# Designing a minibinder for a TIGR04073 exosortase-associated protein

The target is an exosortase-associated protein of the TIGR04073 family from Pseudomonadota, possibly a single domain of it.

Target sequence: MKTSITQVVFLILFCVLPQTTMAQRNMPQSYPVAASEKLVNGIANAVTGVIELPKTVILTSRRDGPAYGLTVGLVTGIMHTIGRTVFGVLDAATFFIPTQPTVRPPYIWQDFDKETTYG

Starting binder: NPIARFVDKIVDPLRRLFHRLIDKIRDLIKKILGDDDPEVHELVDDNFDEAEDKFDDFLDFVERRYENV

The two are predicted to dock like this:
Amino acid sequence: MKTSITQVVFLILFCVLPQTTMAQRNMPQSYPVAASEKLVNGIANAVTGVIELPKTVILTSRRDGPAYGLTVGLVTGIMHTIGRTVFGVLDAATFFIPTQPTVRPPYIWQDFDKETTYG
Amino acid sequence: NPIARFVDKIVDPLRRLFHRLIDKIRDLIKKILGDDDPEVHELVDDNFDEAEDKFDDFLDFVERRYENV
């Protein structure tokens, strides 16, 4: 009986936590939630920016061939690494100012098969 | 606008660093793909010129992104 109650509480916490961390910045939200999500998103993008390099090379190589992937894909991957990292740092530094997401997908893992875009 | 000044301080060195880095990578990729083939050199140069233009446009976007925040 005690274990069953603890398991229910733990499951409820597990269900609530992912929803709060997965909330989209493009949804209307209260100021403390919007600021917190911008800060978290900014830190995540600053840390994961380097993943853009292998992502972009792989995507470009699959679509246009290995030679193109090693040329345009490599440079574009560096561009996306810089972009996600810089916008991540700027979003974290300016978290108290509500802004719409600039980097798409807002988290790199949300659509790994789509090349990152801005704006 | 203090945010825009901060962004300019980040972007200016990134633009210079990027162009220097890309020049070195361009030469390396030319050697890997075809050191003595002018057609490969032209293809690589065209691709890297396109990528440099995209990166410069990207940095211009970053600078403008925070002008009206």

All structures and binding changes described here are predictions, not measurements.

## 1. Asn47 to Phe

Q: The starting binder, the initial running best, cannot be reliably placed on the target, so its contacts are unknown. Does changing its helix 2 residue Asn47 to Phe strengthen binding?

A: No, predicted binding weakens. This variant also lacks a reliable placement, leaving the cause unclear. Asn47 stays.

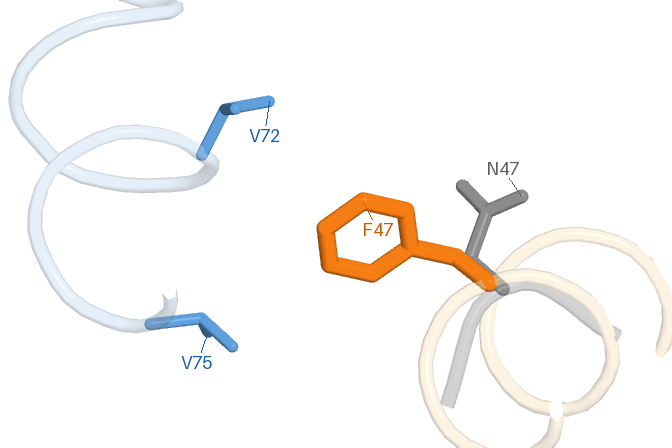
Asn47 to Phe near target Val72 and Val75, with the old binder overlaid on the new pose (old side chain gray, new orange, target residues blue). In every panel, a dashed line is a polar contact in that particular model; some don't hold up in repeat predictions, and the text doesn't count them.

## 2. Asp8 to Ala

Q: Imagine changing only Asp8 to Ala, in binder helix 1, where contacts are unknown. How would affinity compare?

A: Predicted affinity is roughly unchanged. Removing this negative charge leaves the binding position uncertain, and the substitution is set aside.

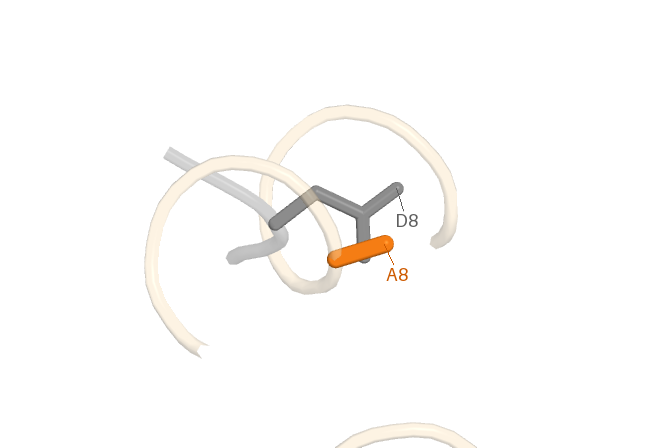
Asp8 to Ala, with no target residue close enough to draw.

## 3. Val62 to Leu

Q: Binder Val62, in helix 2, has no established partners. Would Val62 to Leu hurt the binder's grip?

A: No, binding is expected to hold steady. The longer hydrophobic side chain does not settle how the binder docks. Val62 remains.

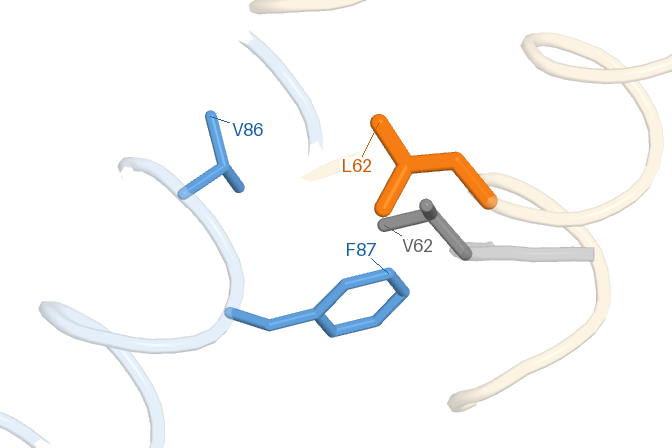
Val62 to Leu near target Val86 and Phe87.

## 4. Phe18 to Ile and Glu50 to Lys

Q: This variant combines Phe18 to Ile in helix 1 with Glu50 to Lys in helix 2, neither with known contacts. How does it stack up against the running best?

A: Roughly level in predicted binding. Docking remains unresolved, and the pair is not kept.

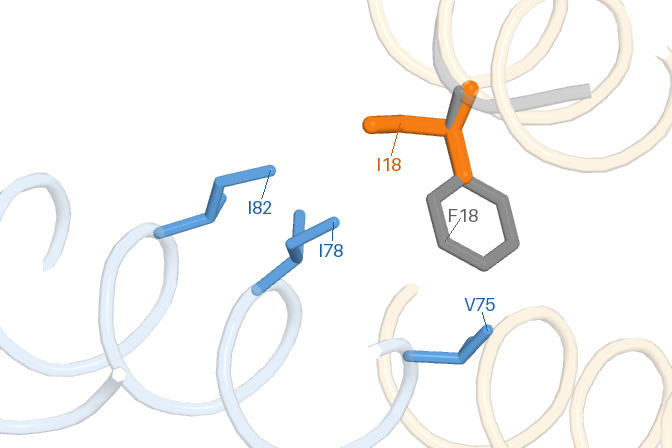
Phe18 to Ile near target Val75, Ile78 and Ile82.

## 5. Phe18 to Ile

Q: Binder Phe18 still has no established contacts. Claim: Phe18 to Ile alone makes a better binder than the running best. Agree or disagree?

A: Agree, it is predicted to bind better and becomes the running best. A credible complex emerges, with Ile18 grazing target Ile78 and Ile82. The smaller side chain may let the helices sit together more easily. Comparison with variant 4 suggests that Glu50 to Lys cancels this benefit.

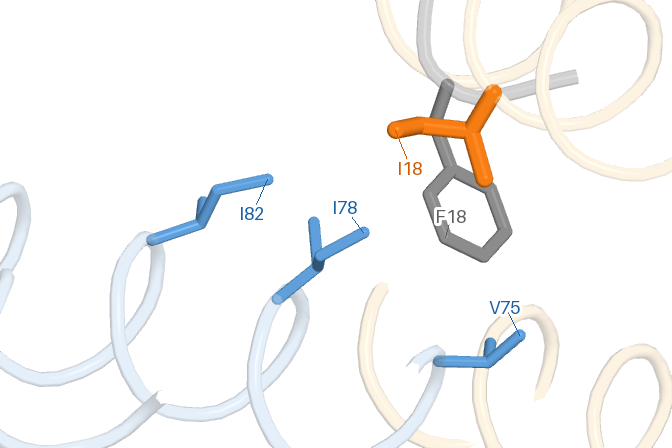
Phe18 to Ile alone, beside target Val75, Ile78 and Ile82.

## 6. Arg65 to His

Q: In helix 2, binder Arg65 hydrogen bonds to Thr102 in a target loop. Does Arg65 to His favour binding or disfavour it?

A: The prediction disfavours it, and the docking becomes uncertain. Histidine may be too short to reach the same partner. Arg65 is retained.

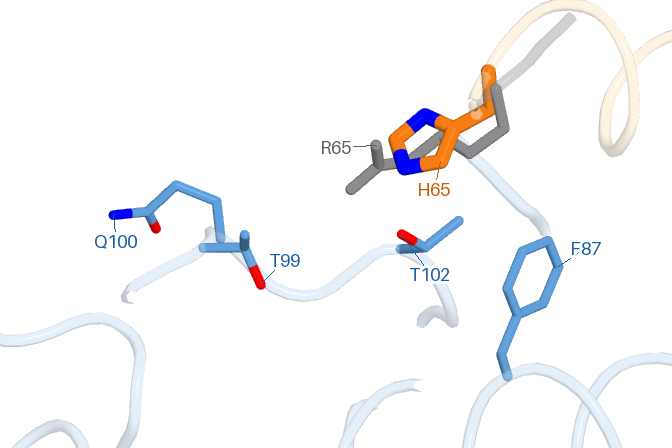
Arg65 to His, overlaid on the earlier pose near target Phe87, Thr99, Gln100 and Thr102.

## 7. Phe55 to Val and Phe61 to Thr

Q: In helix 2, binder Phe55 rests against target Val75, Ile78, Met79 and Ile82, and Phe61 against target Phe87, Thr102, Tyr118 and Gly119. Do Phe55 to Val and Phe61 to Thr together strengthen binding?

A: No, predicted binding weakens sharply, and no dependable complex remains. Losing two large rings probably strips away hydrophobic contact, though their shares cannot be separated. Both phenylalanines stay.

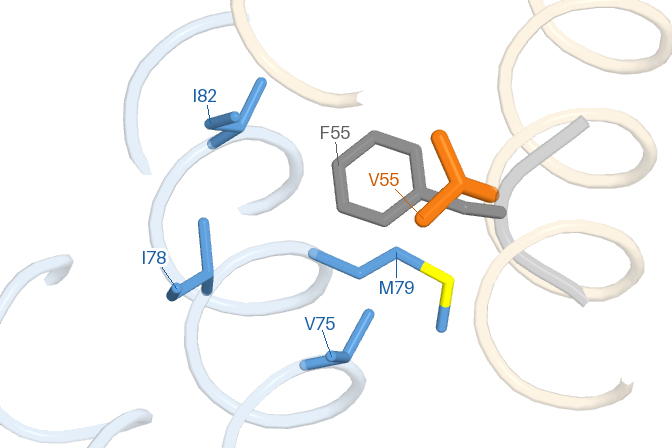
Phe55 to Val, overlaid on the earlier pose beside target Val75, Ile78, Met79 and Ile82.

## 8. Ile25 to Leu

Q: Binder Ile25, in helix 1, only brushes target Leu74 and Ile78. Imagine changing just Ile25 to Leu. How would affinity compare?

A: Predicted affinity is higher, and Leu25 is carried forward. It nestles against target Leu74. Leucine branches farther from the backbone than isoleucine, which may give a closer fit, and it generally suits helices better.

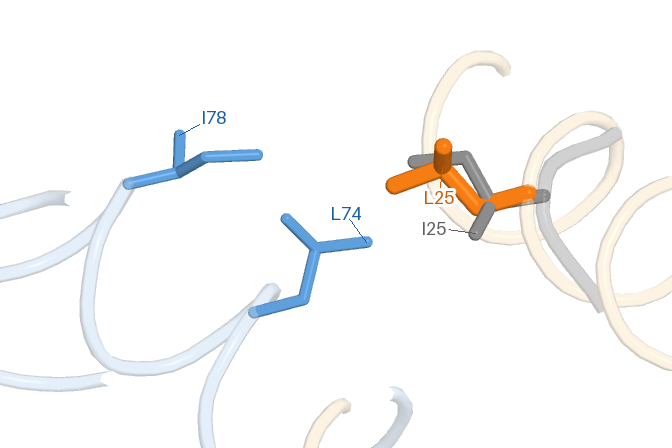
Ile25 to Leu beside target Leu74 and Ile78.

## 9. Ile29 to Tyr

Q: Binder Ile29, in helix 1, makes slight contact with target Leu70 and Thr71. Would Ile29 to Tyr hurt the grip?

A: No, it is predicted to improve it, and Tyr29 joins the running best. Tyrosine lies against both residues and hydrogen bonds to the backbone of target Leu70, so its ring and hydroxyl probably both help. Elsewhere, binder Glu50 gains contact with target Tyr68, while binder Phe55 and Phe58 lose their packing against target Val75 and Phe87, respectively.

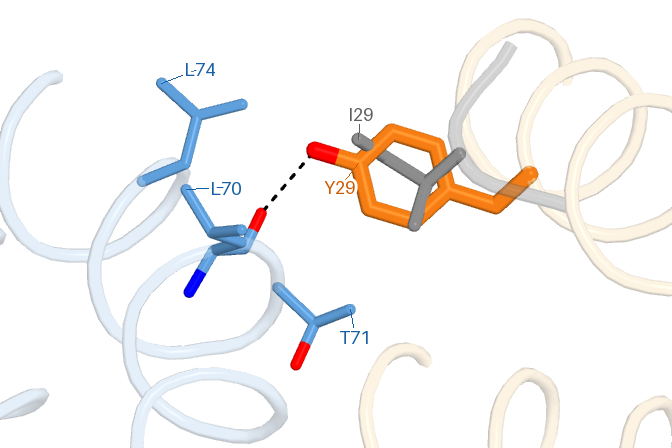
Ile29 to Tyr beside target Leu70, Thr71 and Leu74.

## 10. Leu14 to Tyr and Phe55 to Tyr

Q: Binder Leu14, in helix 1, meets target Ile82, while Phe55 covers target Ile78, Met79 and Ile82. How does Leu14 to Tyr with Phe55 to Tyr stack up against the running best?

A: Far behind in predicted binding, with no trustworthy placement. Extra bulk or buried hydroxyls may suit this nonpolar patch poorly, but either substitution could be responsible. Neither is kept.

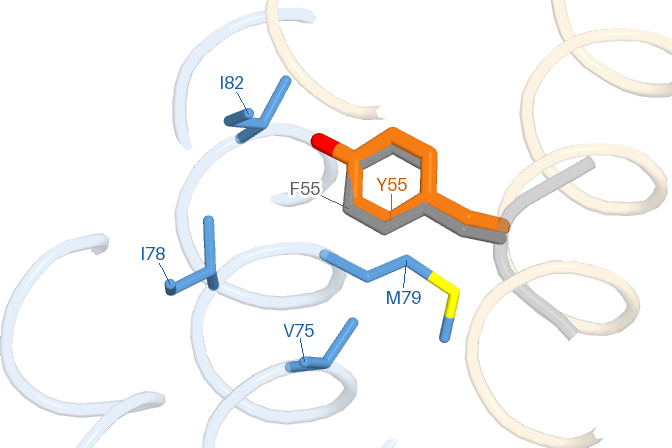
Phe55 to Tyr near target Val75, Ile78, Met79 and Ile82.

## 11. Lys24 to Arg

Q: Binder Lys24, in helix 1, makes no consistent contact with the target. Claim: Lys24 to Arg makes a better binder. Agree or disagree?

A: Disagree; predicted binding is about equal. Arginine keeps the charge and likewise finds no lasting partner, although binder Phe55 regains contact with target Val75. Lys24 stays.

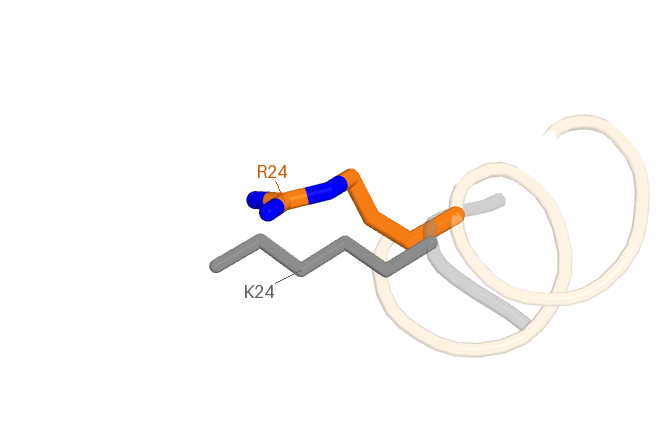
Lys24 to Arg, with no target residue within drawing range.

## 12. Ala51 to Leu

Q: Binder Ala51, in helix 2, sits against target Val72 and Val75. Does Ala51 to Leu favour binding or disfavour it?

A: The prediction strongly disfavours it, and the binder loses its defined position. A methyl group probably fills the available space, so leucine would push the helices apart despite being hydrophobic. Ala51 remains.

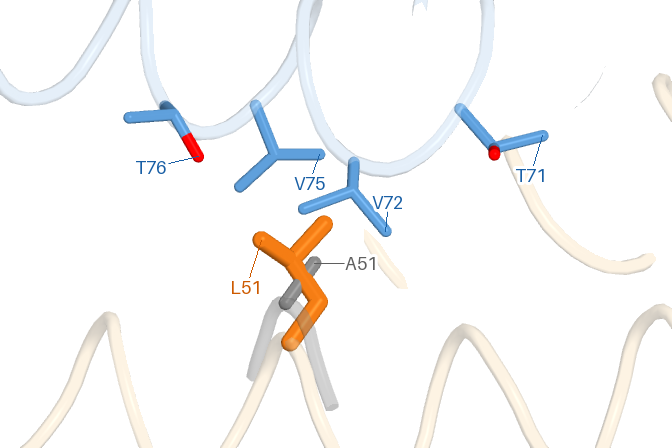
Ala51 to Leu, overlaid on the earlier pose near target Thr71, Val72, Val75 and Thr76.

## 13. Asn1 to Gly and Asp8 to Ala

Q: Neither Asn1, in the binder's opening loop, nor Asp8, in helix 1, steadily touches the target. Do Asn1 to Gly and Asp8 to Ala together strengthen binding?

A: Yes, stronger binding is predicted, and both are adopted. Neither new residue engages the target, so contacts do not explain the gain. Asp8 to Ala is neutral in variant 2, but that different background prevents crediting Gly1 alone.

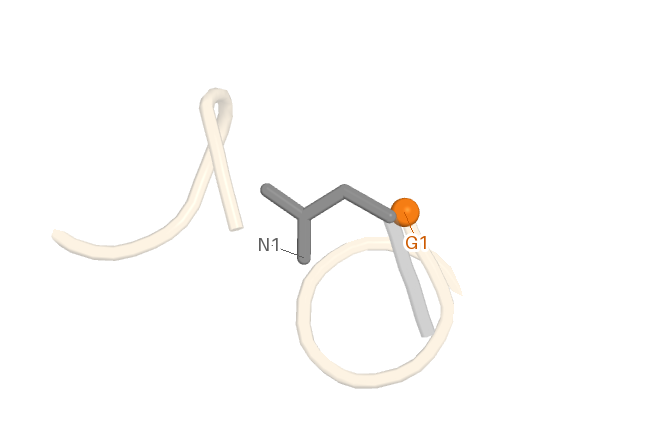
Asn1 to Gly, with no target residue near enough to show.

## 14. Ile10 to Leu, Pro13 to Lys and Asp53 to Glu

Q: Imagine combining Ile10 to Leu and Pro13 to Lys in helix 1 with Asp53 to Glu in helix 2. None of the old residues has a regular target partner. How would affinity compare?

A: Predicted affinity is higher, and all three enter the running best. Leu10 now leans on target Val86, while Lys13 and Glu53 form no persistent contacts. The added packing may help, as may steadier helices, particularly with the proline gone, but no single substitution can be credited.

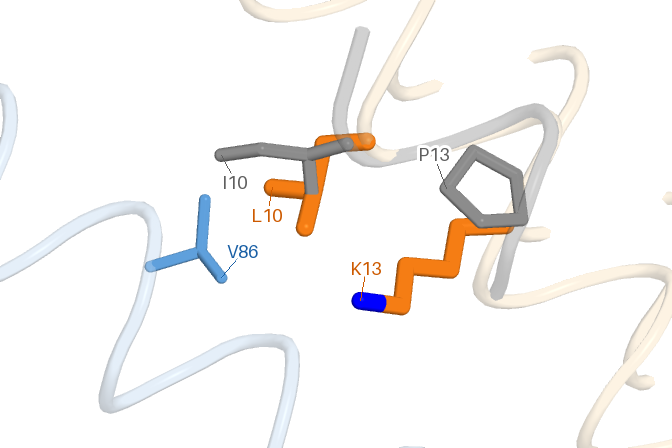
Ile10 to Leu and Pro13 to Lys, shown with target Val86.

## 15. Leu10 to Met, Leu14 to Glu and Lys54 to Arg

Q: Binder Leu10 and Leu14 contact target Val86 and Ile82, respectively, and Lys54 in helix 2 forms a salt bridge with target Glu115. Would Leu10 to Met, Leu14 to Glu and Lys54 to Arg together hurt the grip?

A: Yes, predicted binding weakens greatly, and none is kept. Met10 still meets Val86, but Glu14 hardly reaches Ile82. Arg54 loses the salt bridge and only skims target Tyr68, Val72, Thr76, Met79 and Glu115. Binder Ala51 also loses contact with Val72. A charge beside a hydrophobic patch and the broken ion pair are both plausible causes.

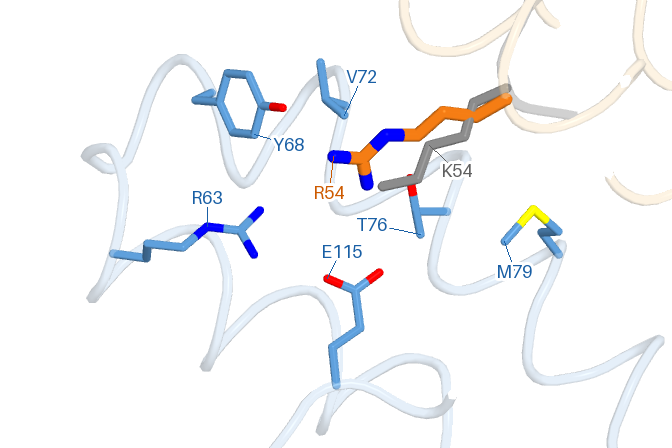
Lys54 to Arg among target Arg63, Tyr68, Val72, Thr76, Met79 and Glu115.

## 16. Leu21 to Pro and Arg65 to Val

Q: Binder Leu21, in helix 1, lightly contacts target Ile78, and Arg65 hydrogen bonds to target Thr102. How does Leu21 to Pro with Arg65 to Val stack up?

A: Far behind the running best in the prediction, with the docking unresolved. Proline may disrupt the helix, and valine's side chain cannot hydrogen bond. Either or both could matter, and neither is adopted.

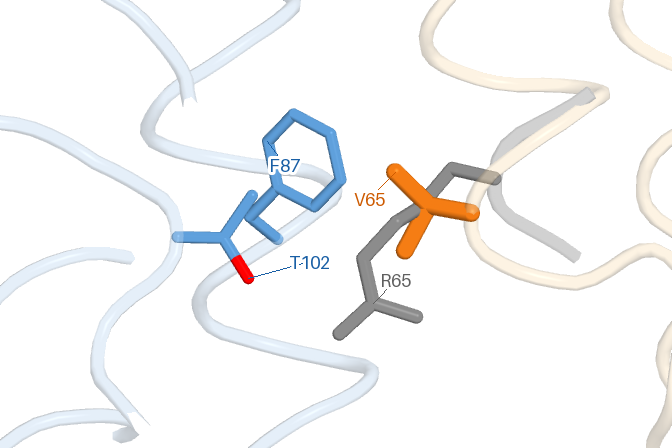
Arg65 to Val near target Phe87 and Thr102.

## 17. Asn47 to Gly

Q: Binder Asn47 hydrogen bonds to target Thr71 and rests against target Val72. Claim: Asn47 to Gly makes a better binder. Agree or disagree?

A: Disagree; it is predicted to bind far worse, so Asn47 stays. Gly47 makes only faint contact with target Tyr68, Thr71 and Val72. Binder Glu50, Ala51 and Phe58 also lose their packing against target Tyr68, Val72 and Phe87, respectively. Since phenylalanine also fares worse here in the starting binder, asparagine's modest size and hydrogen bond probably matter.

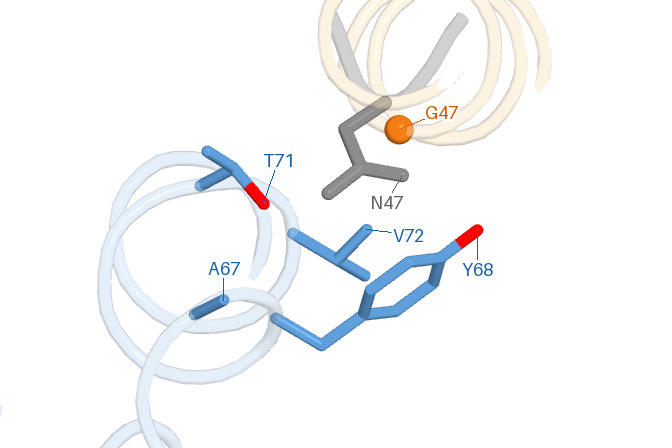
Asn47 to Gly near target Ala67, Tyr68, Thr71 and Val72.

## The best design

Variant 14 is the overall best, with a confidently modelled interface and far better predicted binding than the start. It carries Gly1, Ala8, Leu10, Lys13, Ile18, Leu25, Tyr29 and Glu53.

Final binder: GPIARFVAKLVDKLRRLIHRLIDKLRDLYKKILGDDDPEVHELVDDNFDEAEEKFDDFLDFVERRYENV

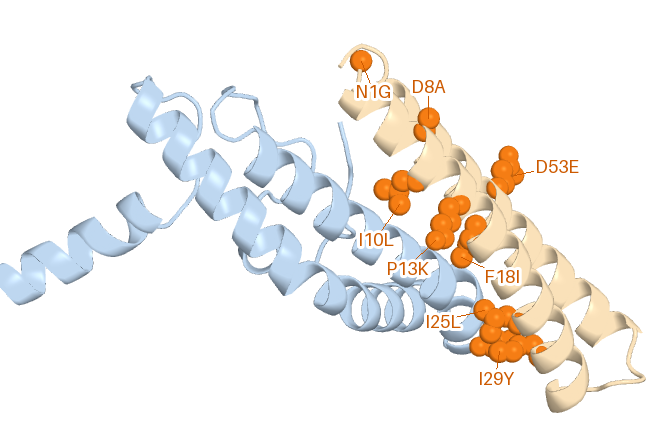
The final complex, with the target pale blue, the binder pale orange and side chains that differ from the start as orange spheres.

## What this target wants

The predictions favour two binder helices covering a mostly hydrophobic, helical target surface. On helix 1, aliphatic Leu10, Leu14, Ile22 and Leu25 meet target Val86, Ile82, Val75 and Leu74, respectively. Binder position 18 does better with isoleucine than phenylalanine, and Tyr29 combines packing with a hydrogen bond to the backbone of target Leu70.

On helix 2, binder Phe48, Phe55, Phe58 and Phe61 spread aromatic rings from target Thr71 to Phe87 and onto the loop at Tyr118. Binder Val62 and Tyr66 add contact around Phe87, while Ala51 needs to stay small. Several of these positions are supported only by modelled contacts or combined substitutions.

The favoured polar links join binder Asn47, Glu50, Lys54 and Arg65 to target Thr71, Tyr68, Glu115 and Thr102, respectively. The predictions argue against breaking these links or enlarging Ala51 and, less certainly, against shrinking the phenylalanines, placing polar groups against target Ile82 or putting proline inside a binder helix.